# A nanobody against an iron-only hydrogenase system regulator

The nanobody covered a helix and a neighbouring strand on an iron-only hydrogenase system regulator from an unclassified Anaerotignum. Every contact and outcome here was computed by scoring the interface of a predicted structure, and none was measured.

Target sequence: MSQAAIISVILKNPQESQSAFNAIVSEYHSTIQGRMGIPYKKGTIALISLIIVAQIDTINEFVGKVRNIENVVVNANIAEDNIN

Starting nanobody: EVQLLESGGGLVQPGGSLRLSCAASGRASSINLMGWFRQAPGKGREFVATINWDSGSTYYGDSVKGRFTISRDNSKNTAYLQMNSLRAEDTAVYYCAAIFVNIPRVDNPELYPYWGQGTQVTVSS

This is the structural model for those sequences.
Amino acid sequence: MSQAAIISVILKNPQESQSAFNAIVSEYHSTIQGRMGIPYKKGTIALISLIIVAQIDTINEFVGKVRNIENVVVNANIAEDNIN
Amino acid sequence: EVQLLESGGGLVQPGGSLRLSCAASGRASSINLMGWFRQAPGKGREFVATINWDSGSTYYGDSVKGRFTISRDNSKNTAYLQMNSLRAEDTAVYYCAAIFVNIPRVDNPELYPYWGQGTQVTVSS
Repeated sequence: MSQAAIISVILKNPQESQSAFNAIVSEYHSTIQGRMGIPYKKGTIALISLIIVAQIDTINEFVGKVRNIENVVVNANIAEDNIN
Repeated sequence: EVQLLESGGGLVQPGGSLRLSCAASGRASSINLMGWFRQAPGKGREFVATINWDSGSTYYGDSVKGRFTISRDNSKNTAYLQMNSLRAEDTAVYYCAAIFVNIPRVDNPELYPYWGQGTQVTVSS
């Protein structure tokens, strides 16, 4: 059963982490329903929000991979037990 | 991948105490929630306790509130369940569970992808 997740990501050094982050996003592209990002402090920090719909194991794996990138803060919230 | 290993189970008299440990390995630094469920013979898994790793917020099942305490040791990637004032109805296999994300129902075992093998707790005179 698919779940919806709201994911917040902060890239504290986008010059070093953006490429690794984008590669993970590309790997999970079919699950992503929405993405918004803005540069902050003249692009020295990136603020990103994602909406993902997938099985919880897939969402959990995505978050684990993103959290493994240096200088990245990630938080993910599953919206509901059921989505109907 | 995360591996969870429970220890500390055993036989104890009513009114006694036990302390369970759950040591996490592998990608343990990614854990957001870590906790305990229990299963008595012929029953489903019942929520016991969960701790949020970053905030330290704790959650307890109604049947154990006031008697059990969940805690963590961040340096060892280990959660502990101190079980006091044990009763016969606490007899069960106790399972450790973990997940990397926040979930709306911490008491729903179906949402946890990582589980230990379980440790038996028996409360009997």

The helix presented target Ile56, Asn60, Val63, Gly64 and Arg67, and the strand ran from Asn75 to Ile78. The nanobody met them mainly through CDR3, with help from CDR1. Swaps refer to the nanobody, numbered sequentially, and each candidate was made from and compared with the best design so far.

## W53L/N102E

Trp53 in CDR2 had no steady contact. Asn102 in CDR3 hydrogen-bonded to target Asn75 and Asn77 and paired its backbone with Ala76 and Ile78. The candidate was far inferior by the score and could not be placed confidently on the target. The longer, charged glutamate may have fitted the strand poorly, though losing the tryptophan could also have mattered.

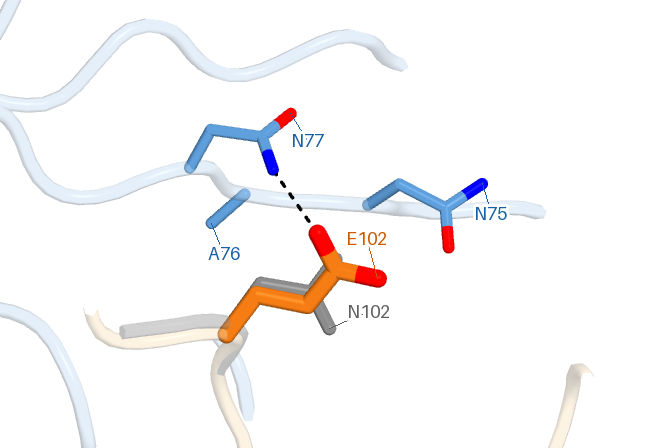
N102E beside target Asn75, Ala76 and Asn77, with the old side chain gray, the new one orange and target residues blue. Each close-up shows one of several predicted models, with close polar atoms joined by dashes; the text goes by what most predictions agree on, which may be fewer bonds.

## I103F/P104V

In CDR3, Ile103 grazed target Ile56 and Ile78, while Pro104 rested on Ile78 and Glu80. By the score this pair was far inferior, and its position was uncertain. Proline restricts the backbone, so its removal may have loosened the loop.

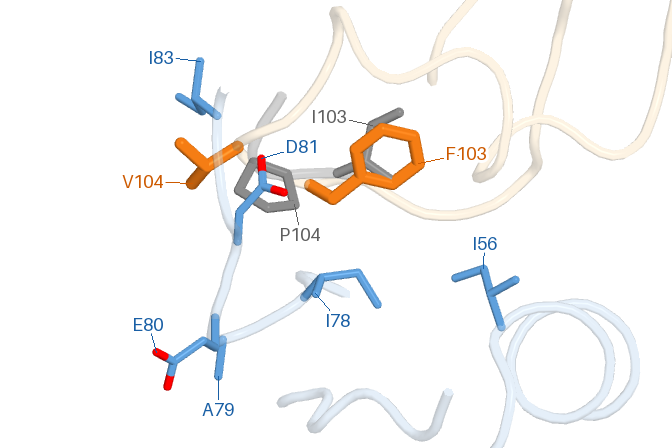
I103F/P104V near target Ile56, Ile78 and Glu80.

## S30A/R105W

Ser30 in CDR1 hydrogen-bonded through its backbone to target Arg67, and Arg105 in CDR3 had no regular partner. The result was far inferior, with no reliable placement. Alanine can make the same backbone bond, so the old contacts did not explain the drop.

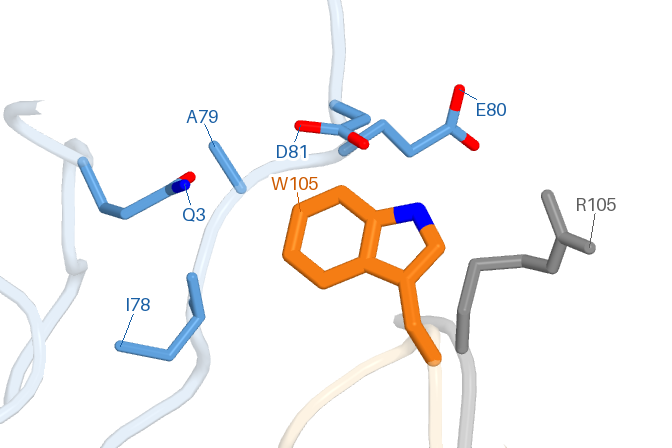
R105W near target Ile78, Glu80 and Asp81.

## R27S/P104W

Arg27 in CDR1 lay against target Gly64 and hydrogen-bonded to its backbone, while Pro104 covered Ile78 and Glu80. The score put this candidate far below the start, and no convincing complex emerged. Serine's short reach or the loss of proline's rigidity could have been responsible.

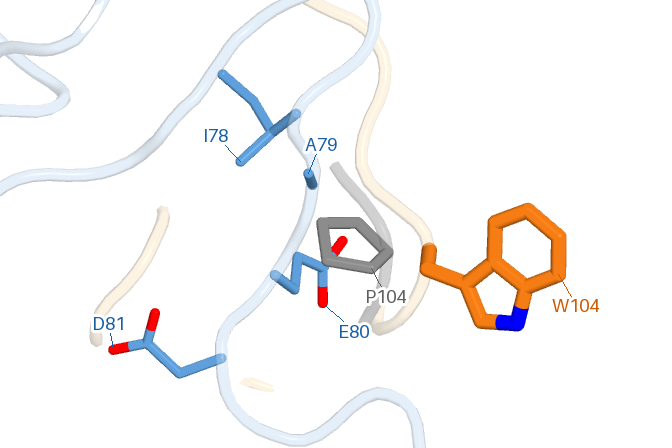
P104W beside target Ile78, Ala79 and Glu80.

## V101M/R105H

Val101 in CDR3 nestled among target Val63, Ala76 and Ile78, whereas Arg105 touched nothing consistently. This candidate proved far inferior and lacked a dependable pose. The hydrophobic patch between helix and strand may suit compact valine better than long, flexible methionine.

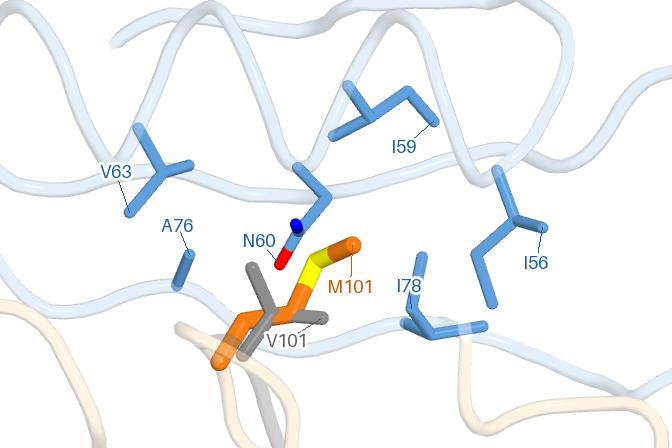
V101M among target Val63, Ala76 and Ile78.

## N102W/R105M

These swaps replaced Asn102, bonded along the target strand, and the unpartnered Arg105. Far inferior by the score, the candidate found no trustworthy position. Tryptophan could not have reproduced asparagine's amide bonds, but its effect was inseparable from that of the methionine.

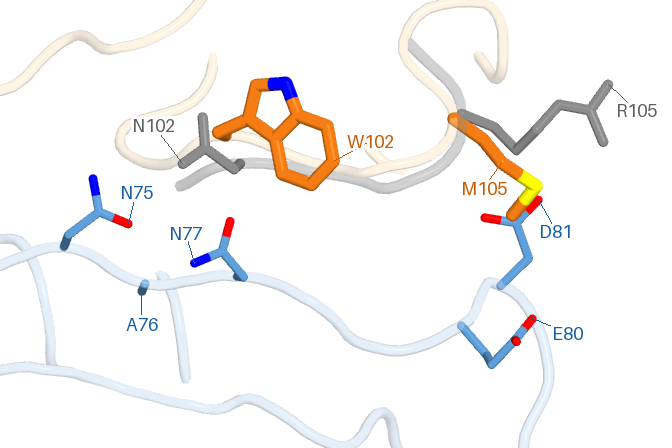
N102W/R105M laid onto the earlier design's pose, near target Asn75, Asn77 and Glu80.

## I103D/P113L

Both CDR3 residues made only glancing contact, Ile103 with target Ile56 and Ile78, and Pro113 with Asp57 and Asn60. The pair came out far inferior, its placement unresolved. A charge beside two isoleucines may have been costly, as may a change in loop shape.

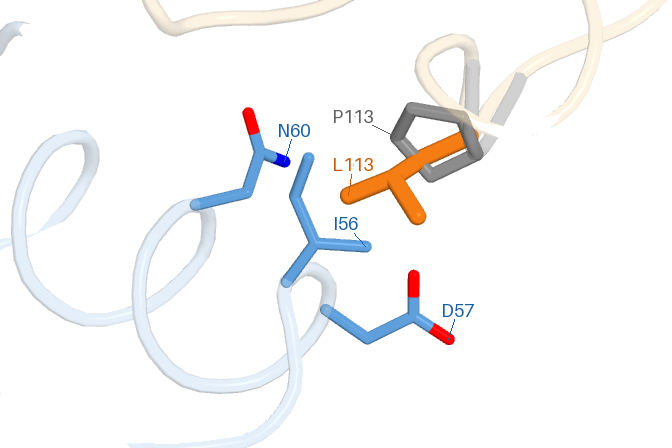
P113L laid onto the earlier design's pose, near target Ile56, Asp57 and Asn60.

## I99M/N108Y

Ile99 in CDR3 leaned on target Ile56, and Asn108, further along the loop, had no lasting contact. The score again marked a far inferior candidate, without a credible pose. Methionine kept position 99 hydrophobic, and the contacts offered no clear explanation.

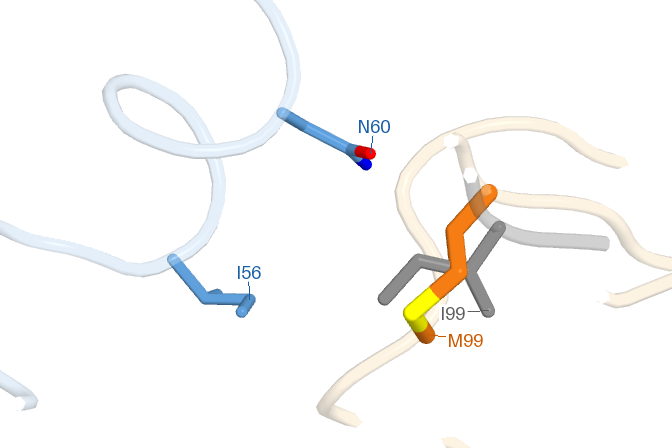
I99M beside target Ile56 and Asn60.

## S30D/P113T

Ser30 had its backbone bond to target Arg67, and Pro113 brushed Asp57 and Asn60. This one was inferior by the score, though less severely. Its pose was uncertain, so nothing showed whether the aspartate could pair with Arg67.

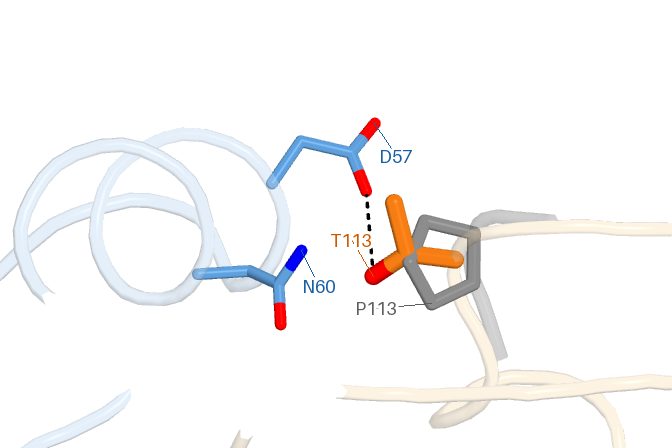
P113T near target Asp57 and Asn60.

## I99T/N102D

Ile99 sat against target Ile56, and Asn102 held the strand through both side chain and backbone. The candidate was superior by the score and became the best design so far.

Thr99 hydrogen-bonded to target Asn60, while nanobody Tyr114 lost its bond to that residue. Asp102 kept the backbone pairing and the packing against Asn77, but not the bonds to Asn75 and Asn77. Nanobody Ile103, Leu111 and Pro113 now pressed against target Ile78, Gln3 and Asp57, respectively. Threonine is branched like isoleucine but offers a hydroxyl, which plausibly suited Asn60, although neither swap was tested alone.

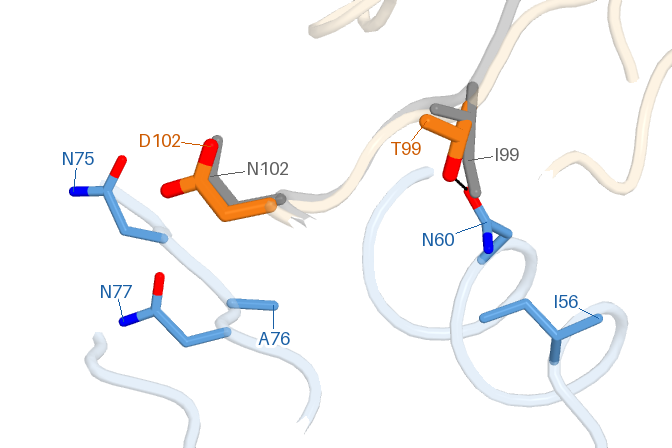
I99T/N102D with target Ile56, Asn60, Asn75 and Asn77.

## D102Y/L111E

Asp102 paired with the target strand, and Leu111 in CDR3 rested on target Gln3. Against the I99T/N102D design this was far inferior, with no secure placement. Glutamate put a charge where leucine had packed, which may have hurt, as may the bulk of tyrosine.

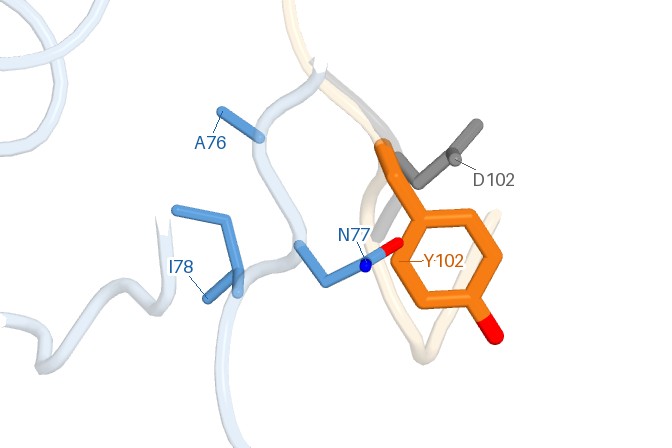
D102Y laid onto the earlier design's pose, beside target Ala76, Asn77 and Ile78.

## D102F/L111Q

The same two residues changed, Asp102 on the target strand and Leu111 against target Gln3. By the score, the result was inferior. Phe102 preserved both backbone bonds and lay across Asn75 and Asn77, so a ring could fit there. Nanobody Val101 gained contact with target Asn60, but Gln111 only skimmed Gln3, Ile56 and Ile78. That looser packing may have contributed.

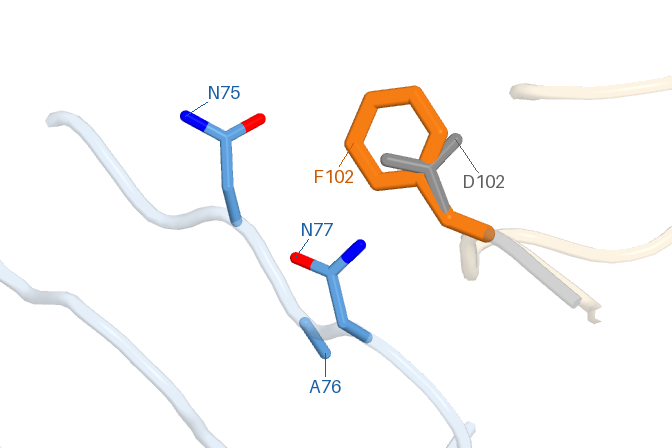
D102F beside target Asn75, Ala76 and Asn77.

## D102V/P104N

Asp102 made backbone bonds to target Ala76 and Ile78, and Pro104 lay on Ile78 and Glu80. The candidate was far inferior by the score. Val102 kept the bond to Ala76 but not to Ile78, while Asn104 hydrogen-bonded to target Asp81 and Asn82. Nanobody Phe100 lost its bond to Arg67, and Val101 its contact with Val63. The loop seemed to have traded central contacts for peripheral ones.

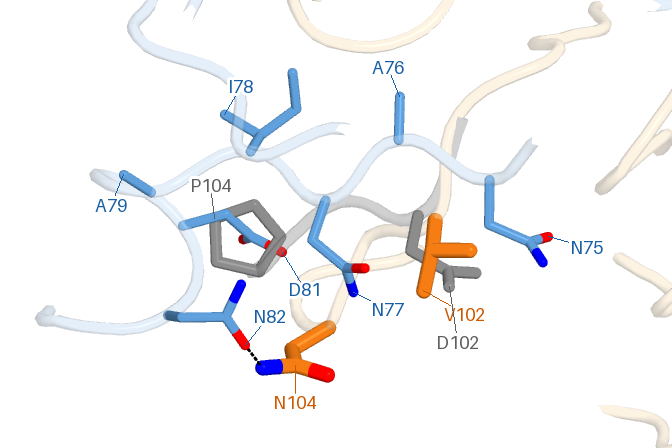
D102V/P104N along target Ala76, Ile78, Asp81 and Asn82.

## R27Y/P104G

Arg27 by now lay across target Gly64 and Lys65, with Pro104 still on Ile78 and Glu80. The outcome was far inferior, and the pose doubtful. Glycine removed both packing surface and backbone restraint, though the tyrosine could have shared the blame.

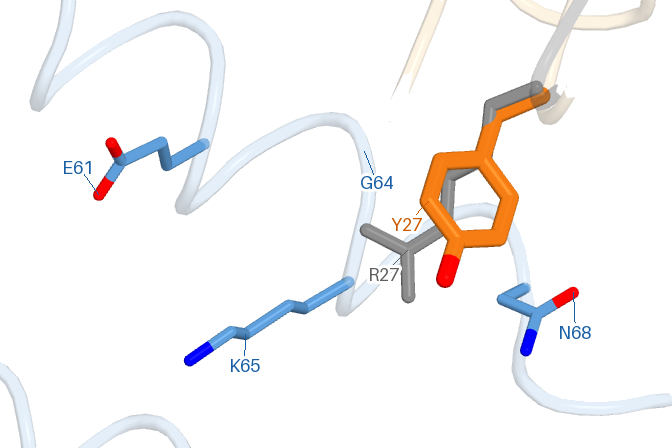
R27Y laid onto the earlier design's pose, near target Glu61, Gly64 and Lys65.

## F100L/D102N

Phe100 in CDR3 covered target Asn60 and Gly64, its backbone hydrogen-bonding to Asn60 and Arg67. Asp102, here returned to asparagine, held the strand through its backbone. The score rated this candidate superior, and it was carried forward with Thr99 retained.

Leu100 kept both backbone bonds and the packing against Asn60, giving up Gly64. Asn102 regained its bonds to Asn75 and Asn77 and added one to the Ala76 backbone, while nanobody Ser30 settled against target Arg67. An amide can donate hydrogen bonds as a carboxylate cannot, which probably helped, but leucine's share was not isolated.

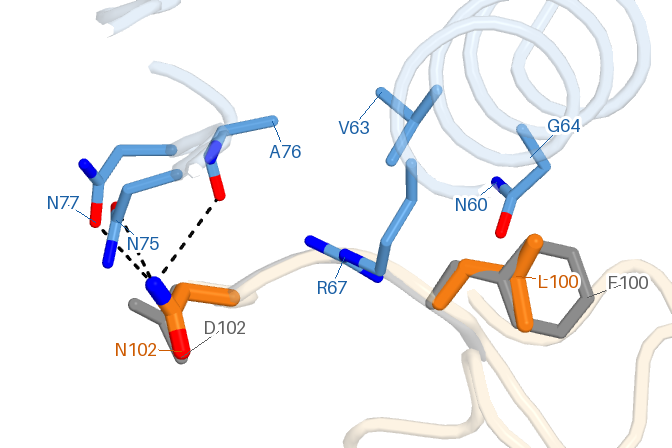
F100L/D102N with target Asn60, Arg67, Asn75 and Asn77.

## S30R/V101R

Ser30 was bonded to and resting on target Arg67, and Val101 occupied the patch of Val63, Ala76 and Ile78. The pair was far inferior by the score and could not be positioned reliably. One arginine would have faced a like charge and the other a hydrophobic surface, and either may have been unfavorable.

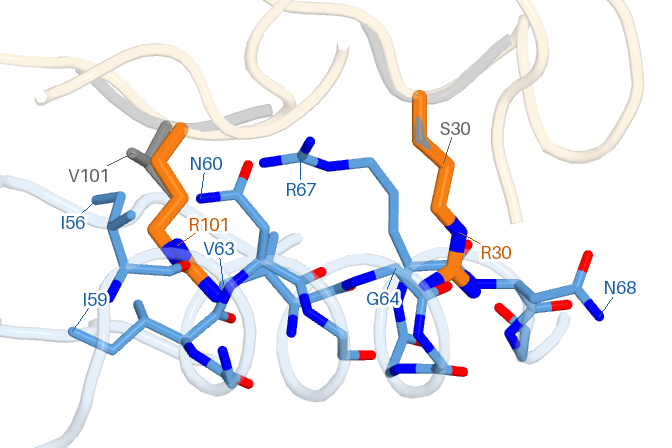
S30R/V101R laid onto the earlier design's pose, near target Asn60, Val63 and Arg67.

## What the predictions favor on this target

The best design overall came from F100L/D102N and differed from the start only by I99T/F100L. It was far superior to the start by the score, with a moderately confident predicted interface.

Final nanobody: EVQLLESGGGLVQPGGSLRLSCAASGRASSINLMGWFRQAPGKGREFVATINWDSGSTYYGDSVKGRFTISRDNSKNTAYLQMNSLRAEDTAVYYCAATLVNIPRVDNPELYPYWGQGTQVTVSS

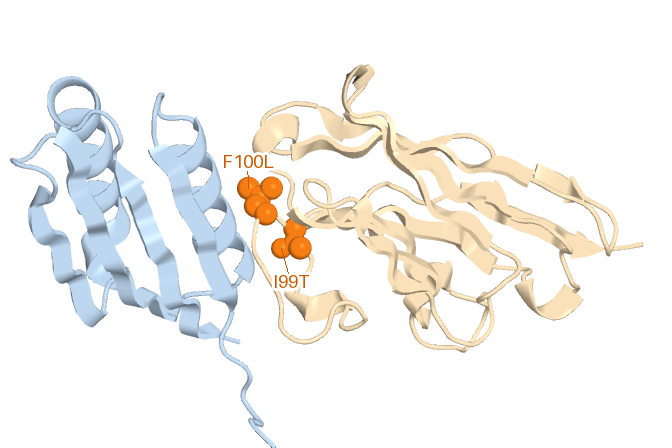
The whole final complex, with the target pale blue, the nanobody pale orange and the I99T/F100L side chains as orange spheres.

The predictions favor a CDR3 that bridges helix and strand. On the helix, that means a small hydroxyl side chain at nanobody position 99 for target Asn60, and leucine at 100 with its backbone bonded to Asn60 and Arg67. Compact, hydrophobic Val101 fills the space beside Val63, Ala76 and Ile78. Position 102 pairs backbones with the strand, where asparagine also reaches Asn75 and Asn77.

Around this core, the final model had nanobody Ile103 and Pro104 on target Ile78, Arg105 in a salt bridge with Glu80, and Leu111 on Gln3. Nanobody Pro113, Tyr114, Arg27 and Ser30 lined the helix.

Since all swaps came in pairs, the cautions are inferences. The predictions favor keeping both CDR3 prolines and Arg105, and avoiding long side chains at 101, bulky ones at 102, and polar or charged replacements for Ile103 and Leu111.